Scientist: The target is large ribosomal subunit protein bL21 from the Parcubacteria group.

Target sequence: MLAVIKTGGKQYKVSPNDKIKIEKIDQEEGSEVVFEDVLLLDNEKEVLIGTPRVEGAKVVAKIIKQARYPKVMTYKFKPKKRYKLKQGHKQYYTEIQITEIKN

Starting minibinder: SRAKRILHRIFMRILRRIIVLAFGQNVDFGGMSPREVRRYRIRQVRRMGRKGKRILRRILRMGRFPRLTRRMIREVDRVVRLIIPILRAA

The two are predicted to dock like this:
């Protein structure tokens, strides 16, 4: 069984027990989160595609970790000036583990 | 019947492959931009849709479940048509 969820403006293919990194959700580690914005569900018998959501479908997950991606250095070159080393900005993510896909 | 279950398994495998090509996260796209990734996924989804229909058309010519097989071919088309806008909006 799998689903596609939309959260934080992005889409994620998920199956039970998957660990994935998503756009940050402001909830504590260890807490449960439920995604109702399910765009697609494959229940092994059929594929349900939402218009825009699959009604009655939910994806349950546990928040494992609130973290940041490593900083990314960006270089700019100007022909007559020394380039300035730029640090990447901080990008936060939430790591979740999928516990259940309900429909 | 066993033959009908085998046909259904083939059909679901085609659909699952389309979904994985569209939304799978375990693929390294290297230095591709988000727009380039989106375009690539749309191409792969369309390609797999055509391949899936060719497989089902071969089964349709065998004649065992013609109405069911025609329905499955239409469903492959529908799934591809509905997935592409989702990818473009990403």
């Amino acid at each position: 069984m799998l689903a596609v969820i939309k959260t934080g403006g992005k889409q994620y293919k998920v199956s039970p027990n998957d660990k994935i990194k998503i756009e940050k959700i402001d909830q504590e580690e260890g807490s449960e989160v439920v995604f109702e914005d399910v765009l697609l569900l494959d229940n092994e018998k059929e594929v349900l595609i939402g218009t825009p959501r699959v009604e009655g479908a939910k994806v349950v997950a546990k928040i494992i970790k609130q973290a940041r991606y490593p900083k990314v250095m960006t270089y700019k070159f100007k022909p007559k000036k020394r380039y300035k080393l730029k640090q990447g900005h901080k990008q936060y993510y939430t790591e979740i583990q999928i516990t259940e896909i309900k429909n | 019947s066993r033959a009908k279950r085998i046909l259904h398994r083939i059909f679901m495998r085609i659909l699952r492959r389309i979904i994985v090509l569209a939304f799978g996260q375990n693929v390294d796209f290297g230095g591709m931009s988000p727009r380039e990734v989106r375009r690539y996924r749309i191409r792969q989804v369309r390609r797999m849709g055509r391949k899936g229909k060719r497989i089902l058309r071969r089964i349709l010519r065998m004649g065992r479940f013609p109405r069911l097989t025609r329905r499955m071919i239409r469903e492959v088309d529908r799934v591809v048509r509905l997935i592409i806008p989702i990818l473009r909006a990403a």

All structures and binding effects here are computed estimates, not measurements.

What does Leu82→Glu + Ile86→Leu do to the binder?

Colleague: Predicted binding is much stronger, and this variant becomes the incumbent. Both positions lie in helix 3. Glu82 rests against target Ile49, as leucine did. Leu86 keeps the contact with target Leu39, adds Pro52, and hydrogen-bonds through its backbone to target Gln11. Leucine may fit that nonpolar patch better, but the paired change leaves the credit undivided.

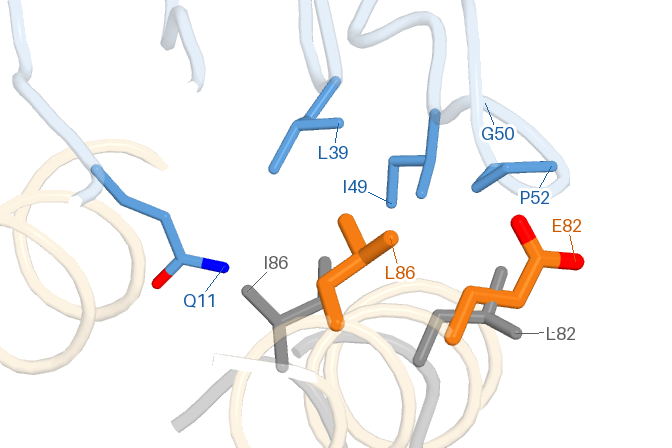
Leu82→Glu + Ile86→Leu near target Gln11, Leu39, Ile49 and Pro52, with old side chains gray, new ones orange and target residues blue. Each close-up shows one of several predicted models, with close polar atoms joined by dashes; a bond that most other predictions lack is treated as absent in the text.

Scientist: What about Arg16→Met + Ile19→Pro in helix 1?

Colleague: That is expected to hurt badly. Arg16 formed a salt bridge with target Asp42, and Ile19 lay against target Leu40 and Val47. The variant cannot be placed reliably on the target. Methionine removes the charge and proline tends to break helices, so either could be responsible.

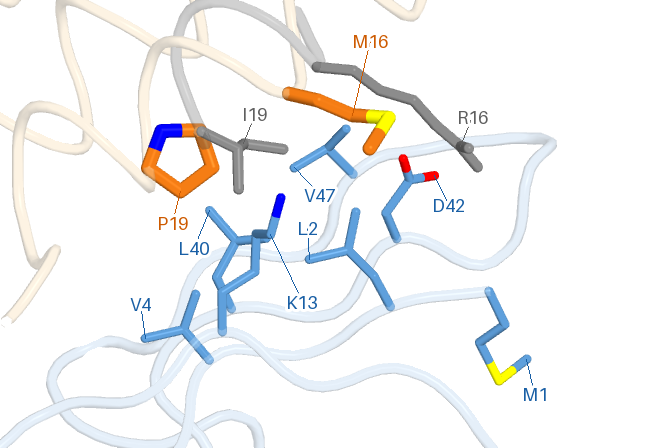
Arg16→Met + Ile19→Pro near target Leu40, Asp42 and Val47.

Scientist: And Phe23→Met + Ala90→Asp?

Colleague: Predicted binding is greatly reduced. Phe23, in helix 1, covered target Val4 and Gln11, while the terminal Ala90 only grazed Gln11. No dependable bound arrangement emerges. Losing the broad aromatic ring is a plausible cause, though the added charge could also matter.

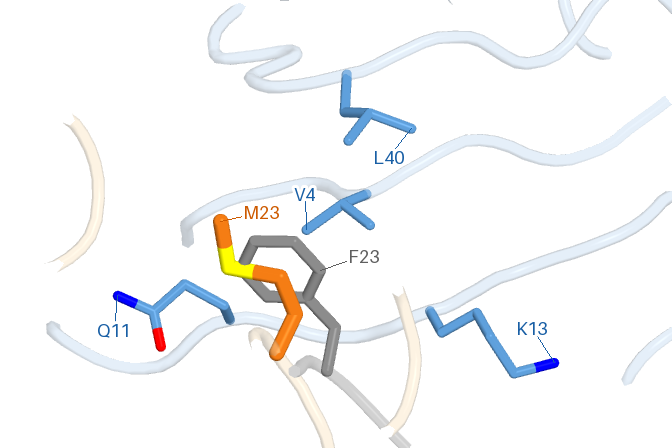
Phe23→Met near target Val4 and Gln11.

Scientist: How does Leu86→Ala fare?

Colleague: The modelled interaction gets much weaker. The backbone hydrogen bond to target Gln11 survives, and binder Ala90 now touches that residue, but alanine falls short of target Leu39 and Pro52. The nonpolar bulk of leucine appears to matter.

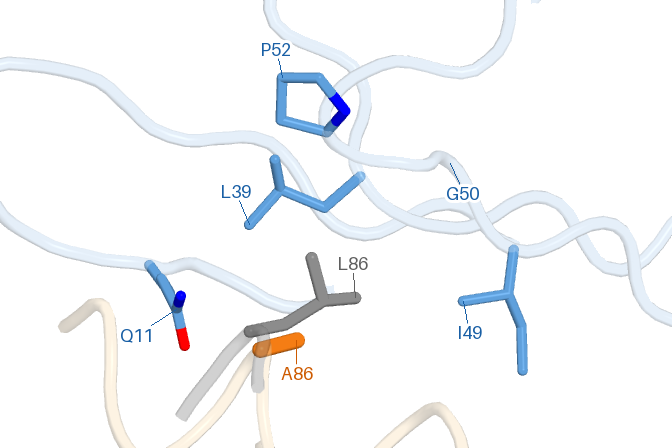
Leu86→Ala near target Gln11, Leu39 and Pro52.

Scientist: What happens with Val20→Asp?

Colleague: It is expected to help, and it joins the incumbent. Valine in this helix 1 position simply leaned on target Lys13. Aspartate forms a salt bridge with it, which probably makes better use of a positively charged neighbor.

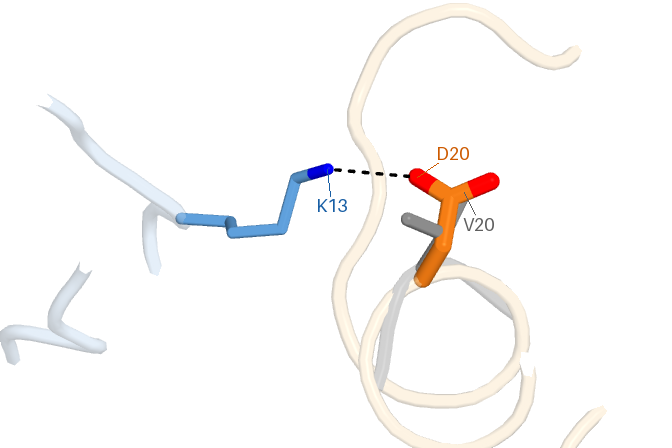
Val20→Asp beside target Lys13.

Scientist: And Val79→Ile, in helix 3?

Colleague: Predicted binding is weaker. Isoleucine meets target Val47 and Ile49 just as valine did, while binder Leu86 loses a contact with Ile49. The extra carbon might nudge the helix, but the contacts offer no clear explanation.

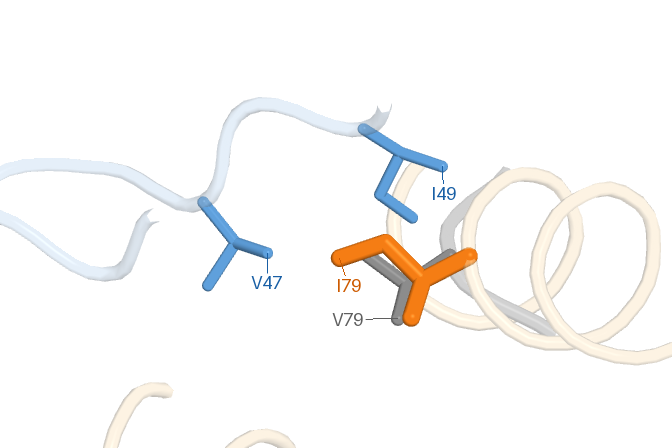
Val79→Ile beside target Val47 and Ile49.

Scientist: What about Val79→Gln?

Colleague: This variant is expected to be a weaker binder. Glutamine keeps target Ile49 but loses Val47, and binder Arg78 no longer hydrogen-bonds to the Val47 backbone. Taken with isoleucine, this suggests a nonpolar site sized for valine.

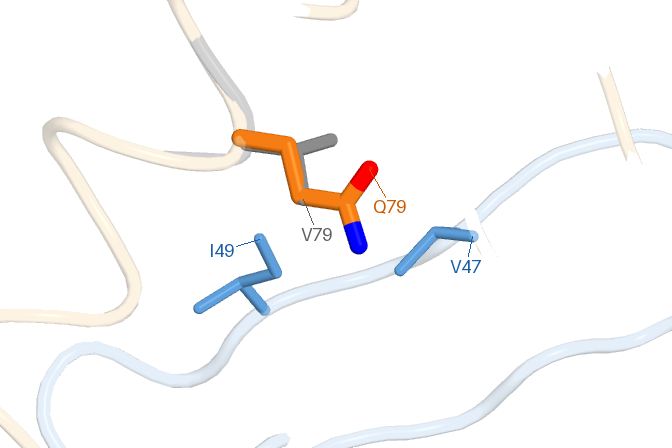
Val79→Gln beside target Val47 and Ile49.

Scientist: What does Met12→Arg do in helix 1?

Colleague: Predicted binding is improved, so the incumbent takes on Arg12. Like methionine, it lies against target Glu44, but it adds a salt bridge to Asp42. Binder Arg16 also gains contact with target Leu2 and a salt bridge to Glu44, although Leu86 leaves target Ile49. Positive charge seems well matched to this acidic patch.

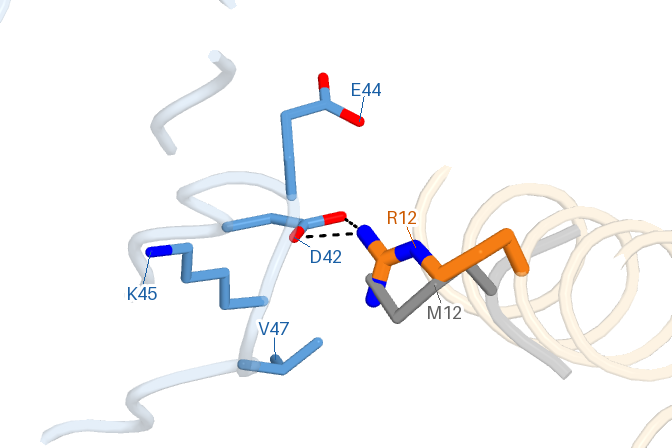
Met12→Arg near target Asp42 and Glu44.

Scientist: And Arg12→Tyr?

Colleague: The modelled interaction gets weaker. Tyrosine stays against target Glu44 and hydrogen-bonds to the backbone of Lys45, but the salt bridge to Asp42 is gone. A neutral hydrogen bond apparently does not make up for the charge pair.

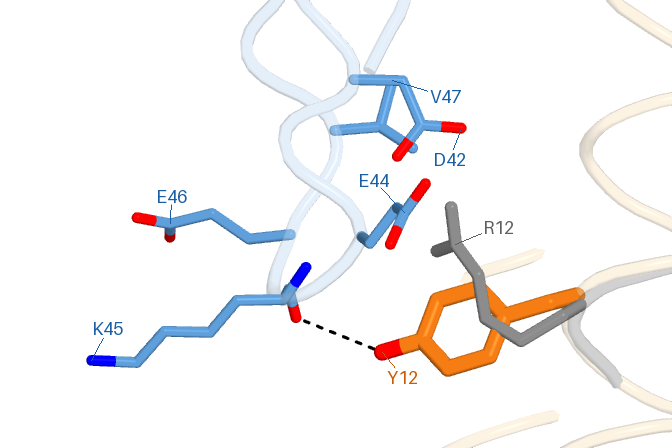
Arg12→Tyr near target Asp42, Glu44 and Lys45.

Scientist: What comes of Glu75→Trp, in helix 3?

Colleague: It is expected to hurt a great deal. Glutamate hardly reached target Val47, and tryptophan sits against it. However, binder Val79 loses its contact with Val47, and Arg78 loses its hydrogen bond to that backbone. The new contact seems to come at the expense of more useful ones.

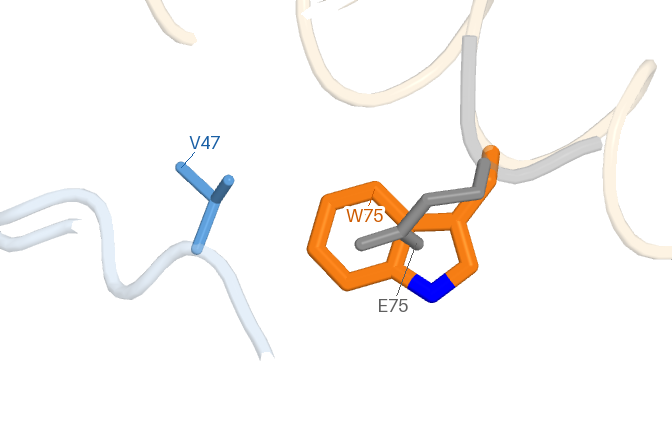
Glu75→Trp beside target Val47.

Scientist: How about Arg16→Lys + Val79→Leu?

Colleague: Predicted binding is reduced. Lys16 keeps the salt bridge to target Glu44 but gives up Asp42 and Leu2. Leu79 retains target Ile49 and loses Val47. Elsewhere, binder Arg12 pairs with target Glu44, Ile19 touches target Lys13, and Gln25 touches target Tyr12, apparently without compensating. Both substitutions shed contacts, so neither can be singled out.

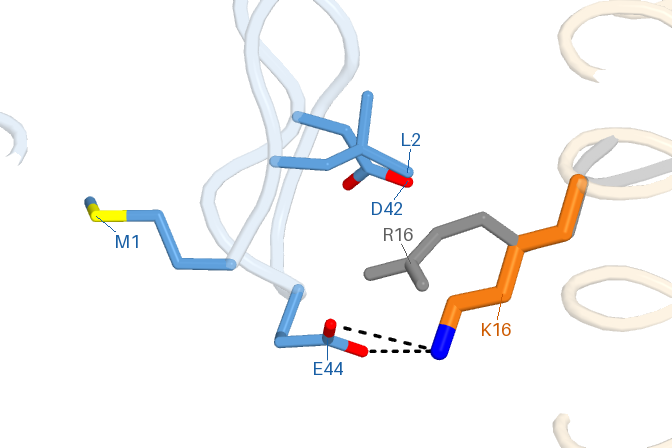
Arg16→Lys near target Leu2, Asp42 and Glu44.

Scientist: And Met48→Tyr?

Colleague: Predicted binding is essentially unchanged, and the incumbent stands. Neither side chain at this helix 2 position makes lasting contact with the target, which probably explains the indifference.

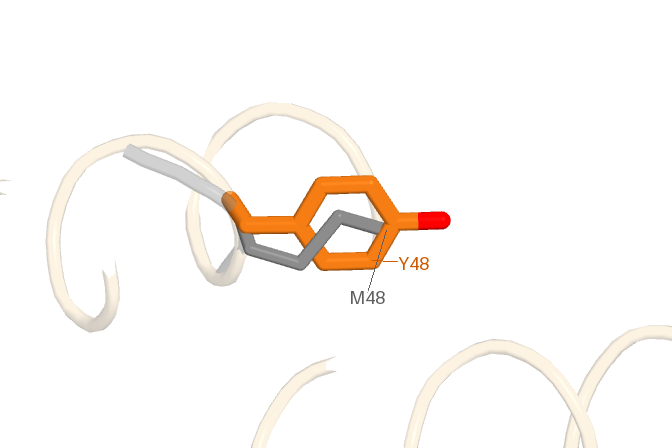
Met48→Tyr, with no target residue near enough to draw.

Scientist: What does Glu75→Leu do?

Colleague: The variant is expected to be a weaker binder. Leucine lacks even glutamate's faint contact with target Val47, and binder Val79 again loses Val47. Both hydrophobic replacements disturb that neighboring contact, so Glu75 may help indirectly, though how is unclear.

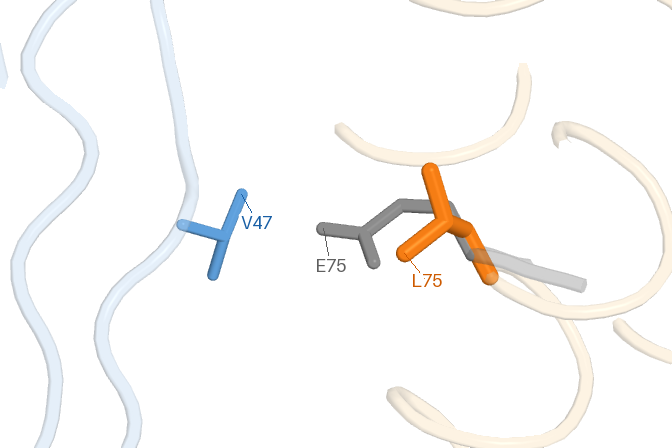
Glu75→Leu near target Val47.

Scientist: What about Leu86→Asn?

Colleague: That is expected to hurt. Asn86 makes a backbone hydrogen bond to target Gln11 but loses the packing on Leu39 and Pro52. As with alanine, the hydrogen bond seems a poor substitute for covering that nonpolar surface.

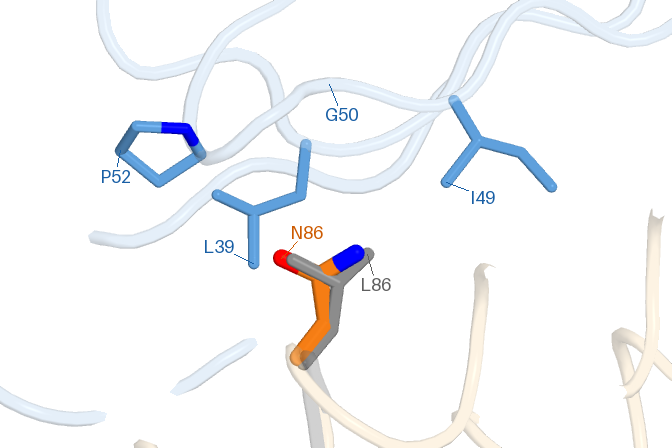
Leu86→Asn near target Leu39 and Pro52.

Scientist: And Arg12→Met + Glu82→Leu?

Colleague: Predicted binding is far weaker with these starting residues restored. Met12 trades target Asp42 and Glu44 for Lys45 and Glu46, while Leu82 still touches target Ile49. Binder His8 picks up target Lys45, and Leu15 picks up Val47. But binder Arg16 loses target Leu2 and Glu44, and Val79 loses Val47. The earlier comparison of methionine and arginine suggests position 12 explains part of the drop, while the share of position 82 remains unknown.

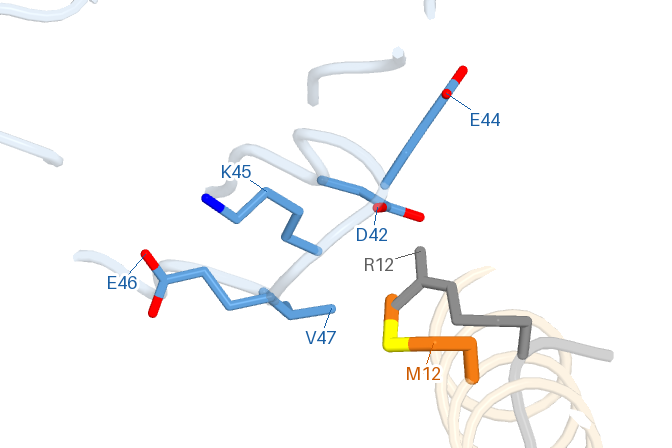
Arg12→Met near target Asp42, Glu44, Lys45 and Glu46.

Scientist: What does Glu82→Asn do on its own?

Colleague: Predicted binding stays about the same, so Glu82 remains. Asparagine also rests on target Ile49, suggesting that the negative charge is not essential here.

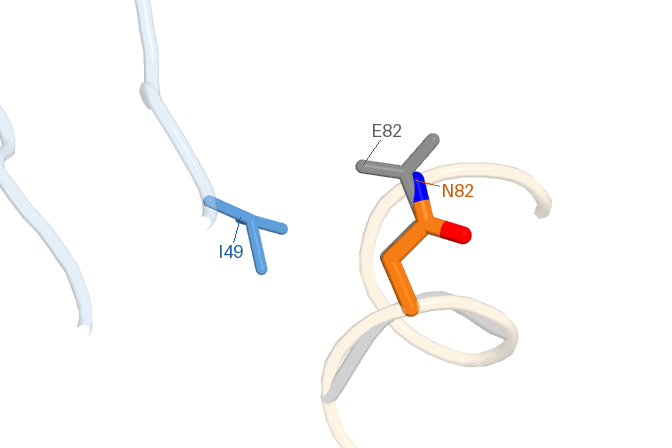
Glu82→Asn beside target Ile49.

Scientist: How does Leu15→Ile fare in helix 1?

Colleague: It is expected to make little difference, and Leu15 stays. Leucine only brushes target Val47, and isoleucine brushes Val47 and Asp42. Binder Arg12 gains a salt bridge to target Glu44 while Ile19 loses Val47, changes that may offset each other.

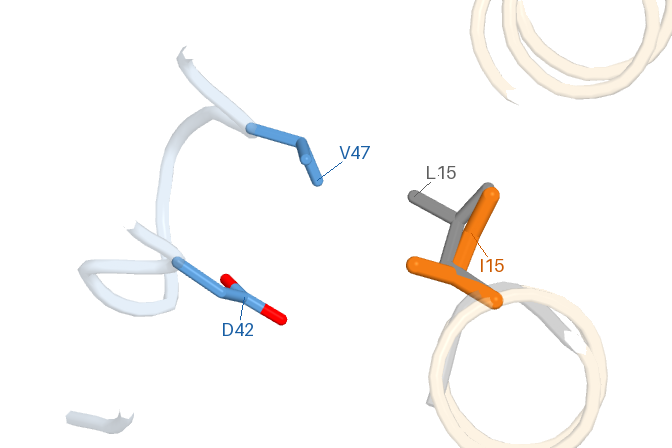
Leu15→Ile near target Asp42 and Val47.

Scientist: And Phe23→Tyr?

Colleague: The modelled interaction is about as strong as before, so the incumbent keeps Phe23. Tyrosine preserves the contact with target Val4 and adds Gln11, while binder Leu86 regains target Ile49. Either aromatic ring seems to serve, and the added contacts bring no clear benefit.

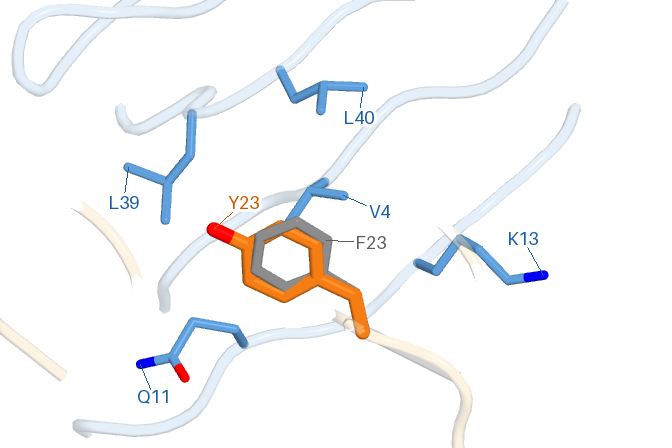
Phe23→Tyr near target Val4 and Gln11.

Scientist: Which design is best overall?

Colleague: The incumbent with Met12→Arg + Val20→Asp + Leu82→Glu + Ile86→Leu. It is expected to be a much stronger binder than the starting design, and its interface is modelled with confidence.

Final sequence: SRAKRILHRIFRRILRRIIDLAFGQNVDFGGMSPREVRRYRIRQVRRMGRKGKRILRRILRMGRFPRLTRRMIREVDRVVREIIPLLRAA

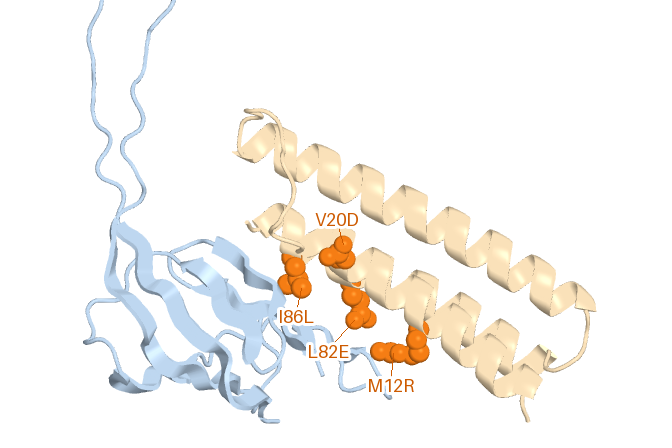
The final complex, with the target pale blue, the binder pale orange and side chains that differ from the start shown as orange spheres.

Scientist: What does this target want from a binder?

Colleague: The predictions favor nonpolar packing on its strands, flanked by complementary charges. In binder helix 1, that means arginines at 12 and 16 facing target Asp42 and Glu44, and aspartate at 20 facing target Lys13. Between them, Ile19 covers target Leu40 and Val47, and an aromatic ring at 23 covers target Val4. The evidence for 16 and 19 is less direct, because they changed only in pairs of substitutions.

In helix 3, the predictions favor a compact valine at 79 against target Val47 and Ile49, and leucine at 86 against target Leu39 and Pro52. Binder Ile83 packs on target Leu40, while Arg78 and the loop residue Gln25 hydrogen-bond to the target backbone at Val47 and Lys13, respectively. Position 82 accepts glutamate or asparagine.

The predictions argue against neutral residues at 12, larger side chains at 79, small or polar ones at 86, hydrophobic replacements for Glu75 and, more tentatively, proline within helix 1.